# Changes to an antibody Fv against a bacterial Rieske domain protein

The target was a bacterial Rieske domain-containing protein, and the sequence used may cover only one of its domains.

Target sequence: MEDFVPVKKVSELPPGKMTWVSVEGERVLLANVEGMFYALEDVCGHQRVALSKGSLEGYEVECPLHFARFDVRTGEFMLGPVAEDVPTYDVRVEDDTVYVKREPND

Starting Fv: VH: QVQLVQSGAEVKKPGASVKVSCKAFGYTSTNYYMHWVRQAPGQGLEWVGWIKFNSGYANYAQKFQGRVTMTRDTSISTAYMELSRLRSDDTAVYYCARTERGIRYFRIWGQGTMVTVSS VL: DIQMTQSPSSVSASVGDRVTIACRASESVRRYLNWYQQRPGKAPQLLIYAADRLASGVPSRFSGSGSGTDFTLTINSLQPEDFATYYCQQGFQITKTFGGGTKLEIK

The predicted pose of the binder on its target:
């Protein structure tokens, strides 16, 4: 828990929804998919726009600019214009609070 | 430990092509990017492009569009960079370097391959 | 593409000195700014990533700072092995770019 920060209450982000949160001054996309929380860097891997401004369909988030798609569980580029994979963050839920790791995964 | 080993030095004439290889050792995943970075003698580092190893998709710096092709052979964990229509100012050490999923920095570098273009 | 500008292009210093190297991006790269050390005839080696994170095995006399467009590499108490060329590199865009380099020479 020393490496994690509280970012949201579980009740504030229903299943099928996503938002952005601040982690150490950086924007991080937070998605609830079927009761499980996933976190990605909030920047599209194709062009540098906020990924959280796009749409979420199942486990895929779609960039609003050129419609590149990424898997929220892994950050992997799935479809669309050639893109880099998006960094992920570890997420923990304890009680009714969602925590995100301070640093993105390697 | 992951290690990148590149093919040997090449001497080419202007107008020819060169294909440099970069073999990865000690790594079992194909979910990474192989980047190519060159350095002309006495000059700085210049990014050439990357190839996503599992898909074969590549992205090139604008300067090299139309002259560079990056490919890979997943069965032998090897990436390739081919540069065509060589000019004397393509003389450089060519490095491979890789990033892993989500990583935005080059932790592992090959030893470099000297390509000399002279008439 | 985001252009990276390093200054100075070279610096002469003595063992024990404190040296600061600047890197400026033409537009924000957030914290995706990396520093590499290159000794003559060798491949570059990662020194700092994400603006201020030391790579494994890098001595604590190296430090990085900044975010957005303005970044600094600082070397406290220079050692003989620190005389090398230093490059910044942005990892923000899909296309990567390096600064022009800063050669650190012994005075």
């Amino acid at each position: 828990m020393e490496d994690f920060v509280p970012v949201k209450k579980v009740s504030e982000l229903p299943p099928g929804k996503m938002t952005w949160v601040s982690v150490e001054g950086e924007r991080v996309l937070l998605a609830n998919v079927e009761g499980m929380f996933y976190a990605l860097e909030d920047v599209c891997g194709h062009q540098r726009v906020a990924l959280s401004k796009g749409s979420l369909e199942g486990y895929e988030v779609e960039c609003p600019l050129h419609f590149a798609r990424f898997d929220v569980r892994t950050g992997e580029f799935m479809l669309g214009p050639v893109a880099e994979d998006v960094p992920t963050y570890d997420v923990r839920v304890e009680d009714d609070t969602v925590y995100v790791k301070r640093e993105p995964n390697d | 430990q992951v290690q990148l080993v590149q093919s040997g030095a090449e001497v080419k004439k202007p107008g020819a092509s060169v294909k440099v290889s970069c073999k990865a050792f000690g790594y079992t995943s194909t979910n990474y990017y192989m980047h190519w970075v060159r350095q002309a003698p006495g000059q700085g580092l210049e990014w050439v492009g990357w190839i996503k190893f599992n898909s074969g998709y590549a992205n090139y710096a604008q300067k090299f569009q139309g002259r560079v092709t990056m490919t890979r052979d997943t069965s032998i964990s090897t990436a390739y960079m081919e540069l065509s229509r060589l000019r004397s100012d393509d003389t450089a050490v060519y490095y491979c370097a890789r990033t892993e999923r989500g990583i935005r920095y080059f932790r592992i570098w090959g030893q470099g391959t000297m390509v000399t273009v002279s008439s | 593409d985001i252009q990276m500008t390093q200054s100075p292009s070279s610096v002469s210093a003595s063992v024990g000195d404190r040296v600061t190297i600047a890197c400026r991006a033409s537009e924000s790269v957030r914290r995706y700014l990396n520093w590499y050390q290159q000794r003559p005839g060798k491949a570059p080696q990662l020194l700092i990533y994400a603006a201020d994170r030391l790579a494994s095995g890098v001595p604590s006399r190296f430090s990085g700072s900044g975010s957005g467009t303005d970044f600094t590499l600082t070397i406290n108490s220079l050692q003989p092995e620190d005389f090398a060329t230093y490059y910044c590199q942005q990892g923000f865009q899909i296309t990567k770019t390096f600064g022009g380099g800063t050669k650190l020479e012994i005075k």

The site lay mostly on loops, taking in D42, V43, G45, H46, R48 and the stretches T74 to F77, V82 to T88 and E103 to D106. Strands contributed E26, R27 and E41. Target residues are written without a prefix, while H: and L: mark the binder's heavy and light chains. Numbering runs sequentially along each chain and follows no antibody scheme.

All structures and changes in binding came from a prediction model, and nothing was measured at the bench. Each mutant was built on the running best and compared with it. The first running best was the starting Fv, which the model could not place reliably on the target.

## 1. H:R101->L + L:I94->R + L:K96->V

Predicted binding was weaker with H:R101->L in CDR-H3 plus L:I94->R and L:K96->V in CDR-L3. The mutant replaced two positive side chains with hydrophobic ones and made the opposite swap at L:94. Neither it nor the starting Fv had a dependable position on the target, so contacts could not explain the difference. The starting Fv remained the running best.

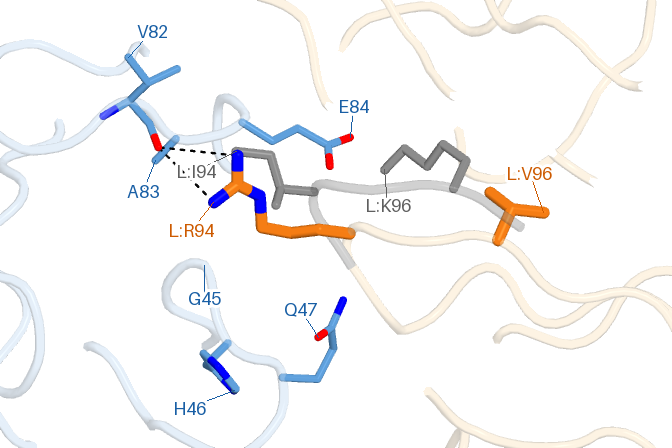
L:I94->R and L:K96->V are shown near target G45, H46 and V82 to E84, with old side chains in gray, new ones in orange and target residues in blue. Here and below, any dashes link polar atoms that lie close in one sampled model; the text counts only contacts that most of the models share.

## 2. L:Q93->D

L:Q93->D, in CDR-L3, raised predicted affinity and was carried forward. The Fv now settled into a defined position, in which L:D93 formed a salt bridge with target R48. Glutamine can hydrogen bond to arginine but cannot balance its charge. The new carboxylate may therefore have anchored the light chain at one of the few positive residues in a largely acidic site.

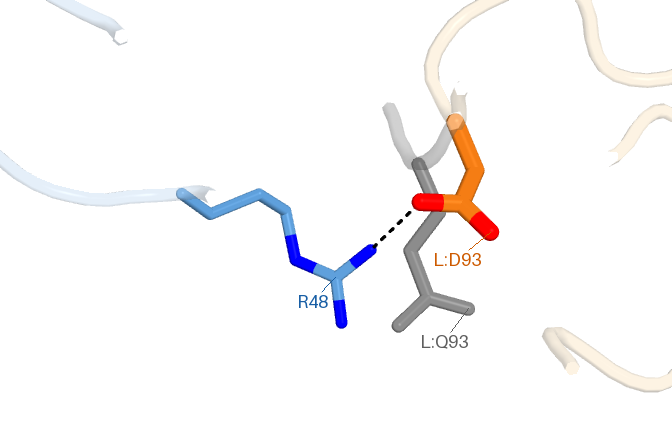
L:Q93->D is shown beside target R48.

## 3. H:Y57->F

With H:Y57->F in CDR-H2, predicted binding stayed about the same. The tyrosine had rested against target F77 and V82, and phenylalanine kept only the contact with F77. The hydroxyl group appeared to contribute little at this hydrophobic patch, and the running best kept its tyrosine.

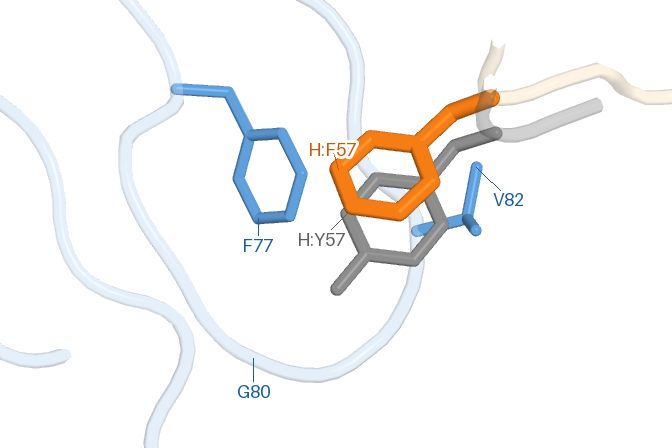
H:Y57->F is shown with target F77, G80 and V82.

## 4. H:N54->Y + L:Y32->F + L:I94->L

The mutant combining H:N54->Y, L:Y32->F and L:I94->L was expected to be a much weaker binder and was dropped. In the running best, H:N54 of CDR-H2 hydrogen bonded to target E76. L:Y32 of CDR-L1 lay against E41 and hydrogen bonded to it, and L:I94 of CDR-L3 leaned on A83.

The mutant could not be placed reliably. Phenylalanine lacks the hydroxyl to donate a hydrogen bond to E41, tyrosine is much bulkier than asparagine, and leucine branches differently from isoleucine. Any of these could have mattered, and none was tried alone.

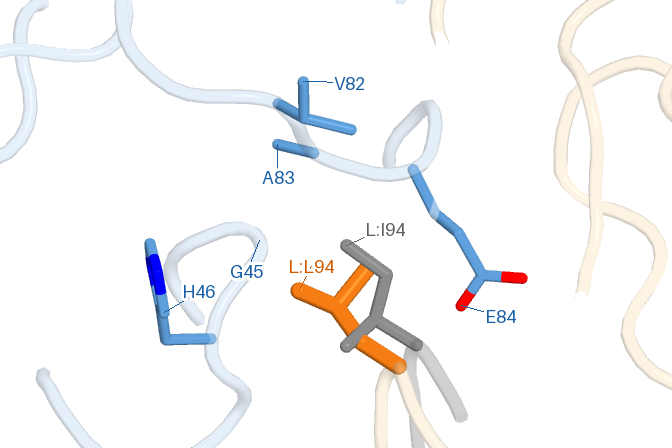
L:I94->L is shown among target G45, H46 and V82 to E84.

## 5. H:G102->K + L:Y32->F + L:D93->Q

Predicted affinity fell sharply with H:G102->K + L:Y32->F + L:D93->Q, leaving mutant 2 as the running best. H:G102 in CDR-H3 had only grazed target D85 and P87. A lysine there might have suited the nearby acids, but the other changes removed both the hydroxyl facing E41 and the charge paired with R48. Those two losses were a plausible cause, although the mutant gave no trustworthy arrangement in which to check this or to judge the lysine.

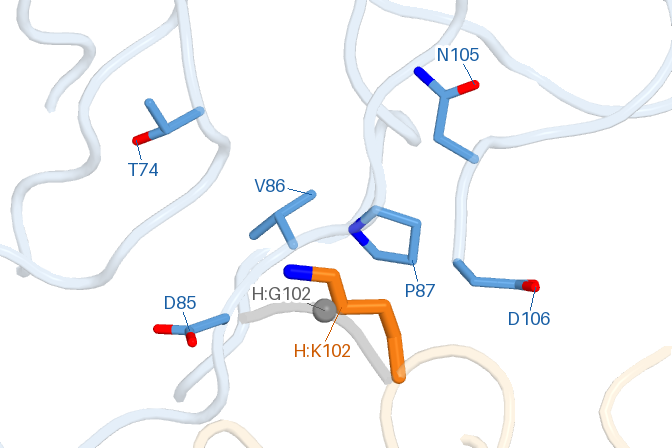
H:G102->K is shown near target T74, D85 to P87, N105 and D106.

## 6. H:Y57->N

H:Y57->N left the Fv about as likely to bind, by the model, and was not kept. Where tyrosine had lain against target F77 and V82, the smaller, polar asparagine only brushed F77. Taken with mutant 3, this suggested that even the aromatic ring was dispensable at this CDR-H2 position, despite its visible hydrophobic contacts.

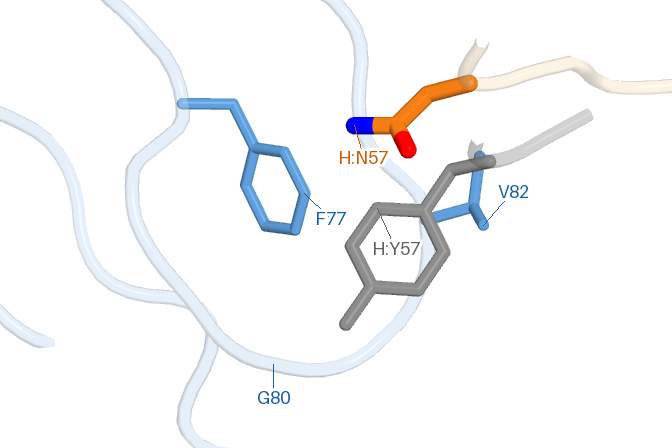
H:Y57->N is shown alongside target F77, G80 and V82.

## 7. L:R30->E

Predicted binding was far weaker after L:R30->E in CDR-L1. The arginine had lain against target E26 and E41 and formed salt bridges with both, whereas the glutamate mutant found no settled position. Reversing the charge probably turned attraction to these strand residues into repulsion. Because the change came alone, the loss could be assigned to this position, and the running best retained L:R30.

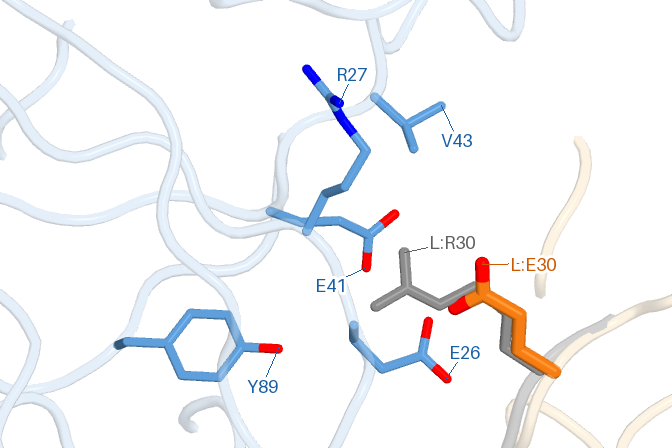
L:R30->E is shown with the mutant laid onto the earlier design's pose, near target E26, R27, E41 and V43.

## 8. H:W50->K + L:F92->Y + L:I94->D

Together, H:W50->K, L:F92->Y and L:I94->D made the Fv much less likely to bind, by the model. H:W50 in CDR-H2 had covered target V82, A83 and E84. In CDR-L3, L:F92 had rested against R48 and L:I94 against A83.

The mutant's placement was too uncertain to give new contacts. Lysine could not supply the broad, flat face of tryptophan, and aspartate put a charge where a hydrophobic side chain had met A83. Poorer packing along this loop seemed likely, though the three effects could not be separated. None of the changes was kept.

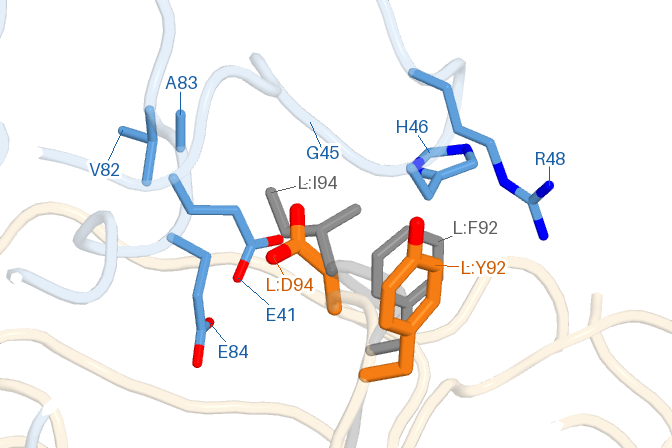
L:F92->Y and L:I94->D are shown with target E41, H46, R48 and V82 to E84.

## 9. H:N59->D + L:R30->Q + L:Y49->F

A large fall in predicted affinity followed H:N59->D + L:R30->Q + L:Y49->F, and mutant 2 stayed the running best. H:N59 in CDR-H2 had made only glancing contact with target V82, as had the framework residue L:Y49 with D106. L:R30 had held the salt bridges to E26 and E41.

The model again could not position the Fv with confidence. In light of mutant 7, loss of the arginine was the leading suspect, since neutral glutamine cannot form salt bridges. Adding an aspartate opposite an acidic target may also have contributed.

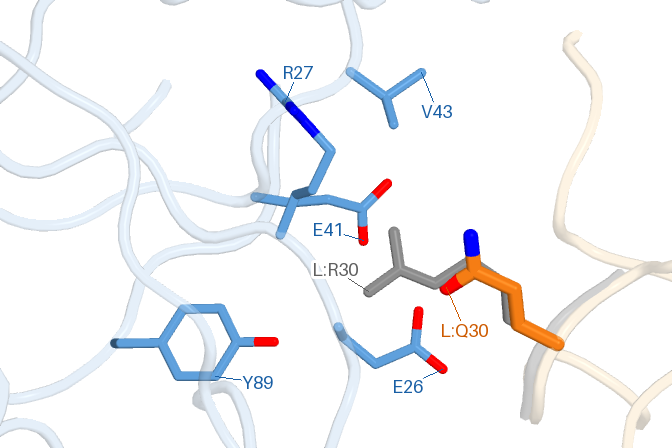
L:R30->Q is shown with the mutant superimposed on the earlier design's pose, beside target E26, R27, E41 and V43.

## 10. H:G102->L

The CDR-H3 mutant H:G102->L was expected to be a stronger binder and became the running best. Glycine had skimmed target D85 and P87. Leucine kept those light contacts and extended them to T74, V86, T88, N105 and D106, apparently occupying space between the loops.

Nearby contacts shifted as well. H:R101 gained a salt bridge with D85, while H:Y33 lost its packing against D85 and H:K52 lost its salt bridge with E76. The benefit could have come from the leucine's own contacts, from this rearrangement, or from both.

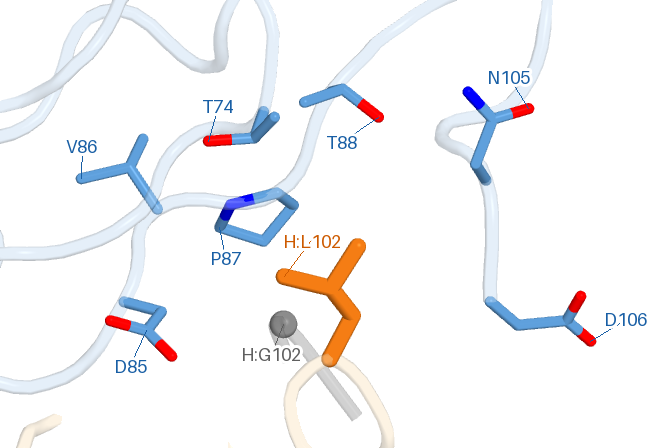
H:G102->L is shown among target T74, D85 to T88, N105 and D106.

## 11. H:Y105->R

Predicted affinity hardly moved with H:Y105->R in CDR-H3, so mutant 10 remained the running best. Tyrosine had only just reached target D106, and arginine formed a salt bridge with it. D106 ended the target chain as modelled, and a charge pair at a potentially mobile, exposed terminus may do little more than repay the cost of displacing water.

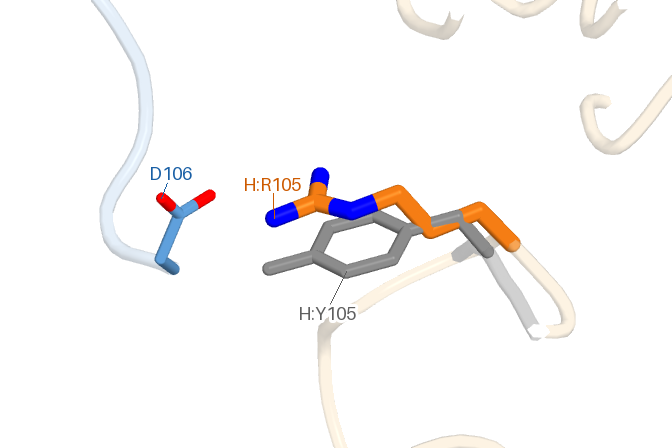
H:Y105->R is shown next to target D106.

## 12. H:T99->Q + H:Y105->R + L:R53->K

Predicted binding was stronger with H:T99->Q + H:Y105->R + L:R53->K, and all three changes were carried forward. In CDR-H3, H:T99 had made no consistent contact with the target, whereas the longer glutamine hydrogen bonded to E84. H:R105 again paired with D106. In CDR-L2, L:K53 preserved the salt bridge that arginine had made with E103.

Since H:Y105->R alone had made little difference, the new bond to E84 was an attractive explanation. A contribution from the lysine, or from the changes acting together, could not be excluded.

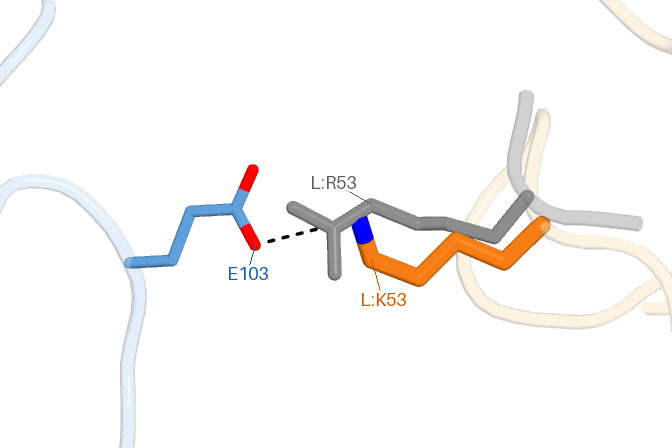
L:R53->K is shown with target E103.

## 13. H:R101->T + H:I103->A

The CDR-H3 pair H:R101->T + H:I103->A was more likely to bind, by the model, and gave a new running best. H:R101 had lain against target D85, formed a salt bridge with it and hydrogen bonded to the backbone of T74. Threonine kept only the packing against D85. At H:103, the close contact of isoleucine with D106 shrank to a faint one with alanine.

Both positions lost interactions, so the contacts did not explain the gain. One possibility was that reduced bulk let the loop sit more comfortably.

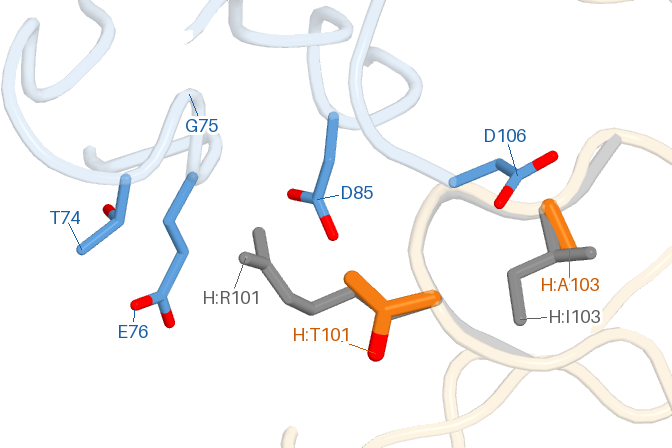
H:R101->T and H:I103->A are shown near target T74 to E76, D85 and D106.

## 14. H:R107->D

H:R107->D left predicted binding essentially unchanged and was not adopted. Neither residue made lasting contact with the target from this part of CDR-H3. The contrast with mutant 7 suggested that the cost of reversing a charge depended on its local partners more than on the net charge of the Fv.

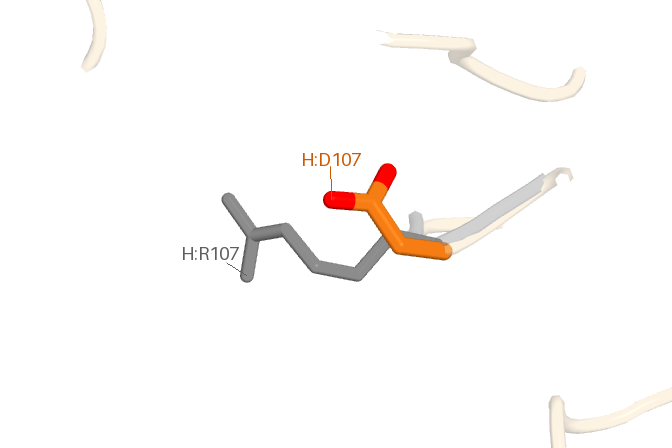
H:R107->D is shown with no target residue close enough to be drawn.

## 15. H:T101->R

Predicted affinity rose with H:T101->R, and the change was kept. Threonine had simply rested against target D85. Arginine retained that contact and recovered both the salt bridge with D85 and the hydrogen bond to the T74 backbone, presumably thanks to its long reach and charged tip. Elsewhere, L:D93 gained packing against R48.

This mutant differed from mutant 12 only by H:I103->A. The gain in mutant 13 therefore probably came from the alanine, in spite of the lost arginine.

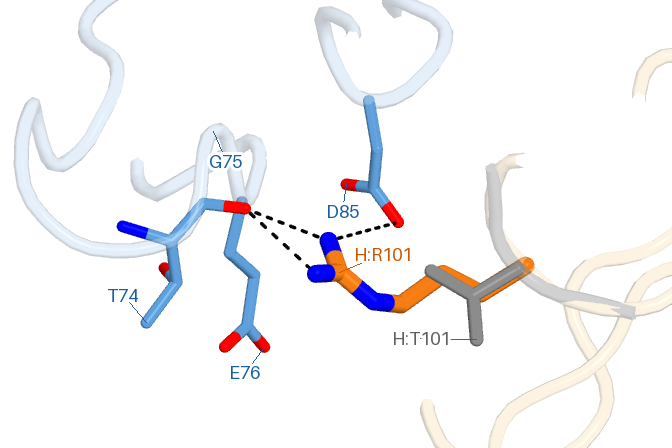
H:T101->R is shown with target T74 to E76 and D85.

## The overall best design

Mutant 15 was the overall best and was expected to be a far stronger binder than the starting Fv, with a confidently modelled interface. It carried H:T99->Q + H:G102->L + H:I103->A + H:Y105->R + L:R53->K + L:Q93->D.

Final Fv: VH: QVQLVQSGAEVKKPGASVKVSCKAFGYTSTNYYMHWVRQAPGQGLEWVGWIKFNSGYANYAQKFQGRVTMTRDTSISTAYMELSRLRSDDTAVYYCARQERLARRFRIWGQGTMVTVSS VL: DIQMTQSPSSVSASVGDRVTIACRASESVRRYLNWYQQRPGKAPQLLIYAADKLASGVPSRFSGSGSGTDFTLTINSLQPEDFATYYCQQGFDITKTFGGGTKLEIK

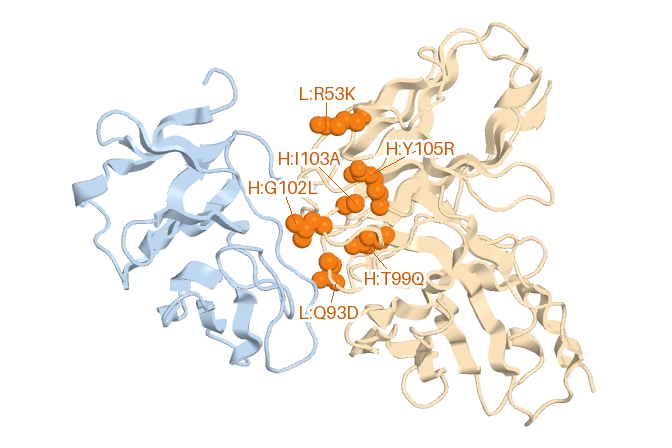
The whole final complex is shown with the target in pale blue, the binder in pale orange and the side chains that differ from the start as orange spheres.

## What this target wants from a binder

The predictions favored positive side chains and hydrogen bond donors placed directly against the target's acids. Single changes gave the clearest support to arginine at L:30, facing E26 and E41, and at H:101, facing D85 and the T74 backbone. In the final model, E84 was also met by H:Q99, H:R104 and L:K96, D85 by H:Y33 and H:K52, E41 by L:Y32, and E103 by L:K53, though their individual contributions were not isolated. Target R48 called for the opposite charge, supplied by aspartate at L:93 alongside L:E27.

Among the nonpolar positions, the predictions favored leucine over glycine at H:102, against D85, P87 and D106, and apparently alanine over isoleucine at H:103. The best design also retained H:W50 and L:I94 along the V82 to E84 stretch, and L:F92 against V43 and R48. The changes tried at H:57 and H:107 mattered little, as did a salt bridge from H:105 to D106 on its own.

The clearest thing to avoid was a negative charge at L:30. Predicted binding was also far weaker for combinations that neutralized L:R30, removed the L:Y32 hydroxyl, or put charged residues in place of H:W50 and L:I94, so the predictions favored leaving those features intact.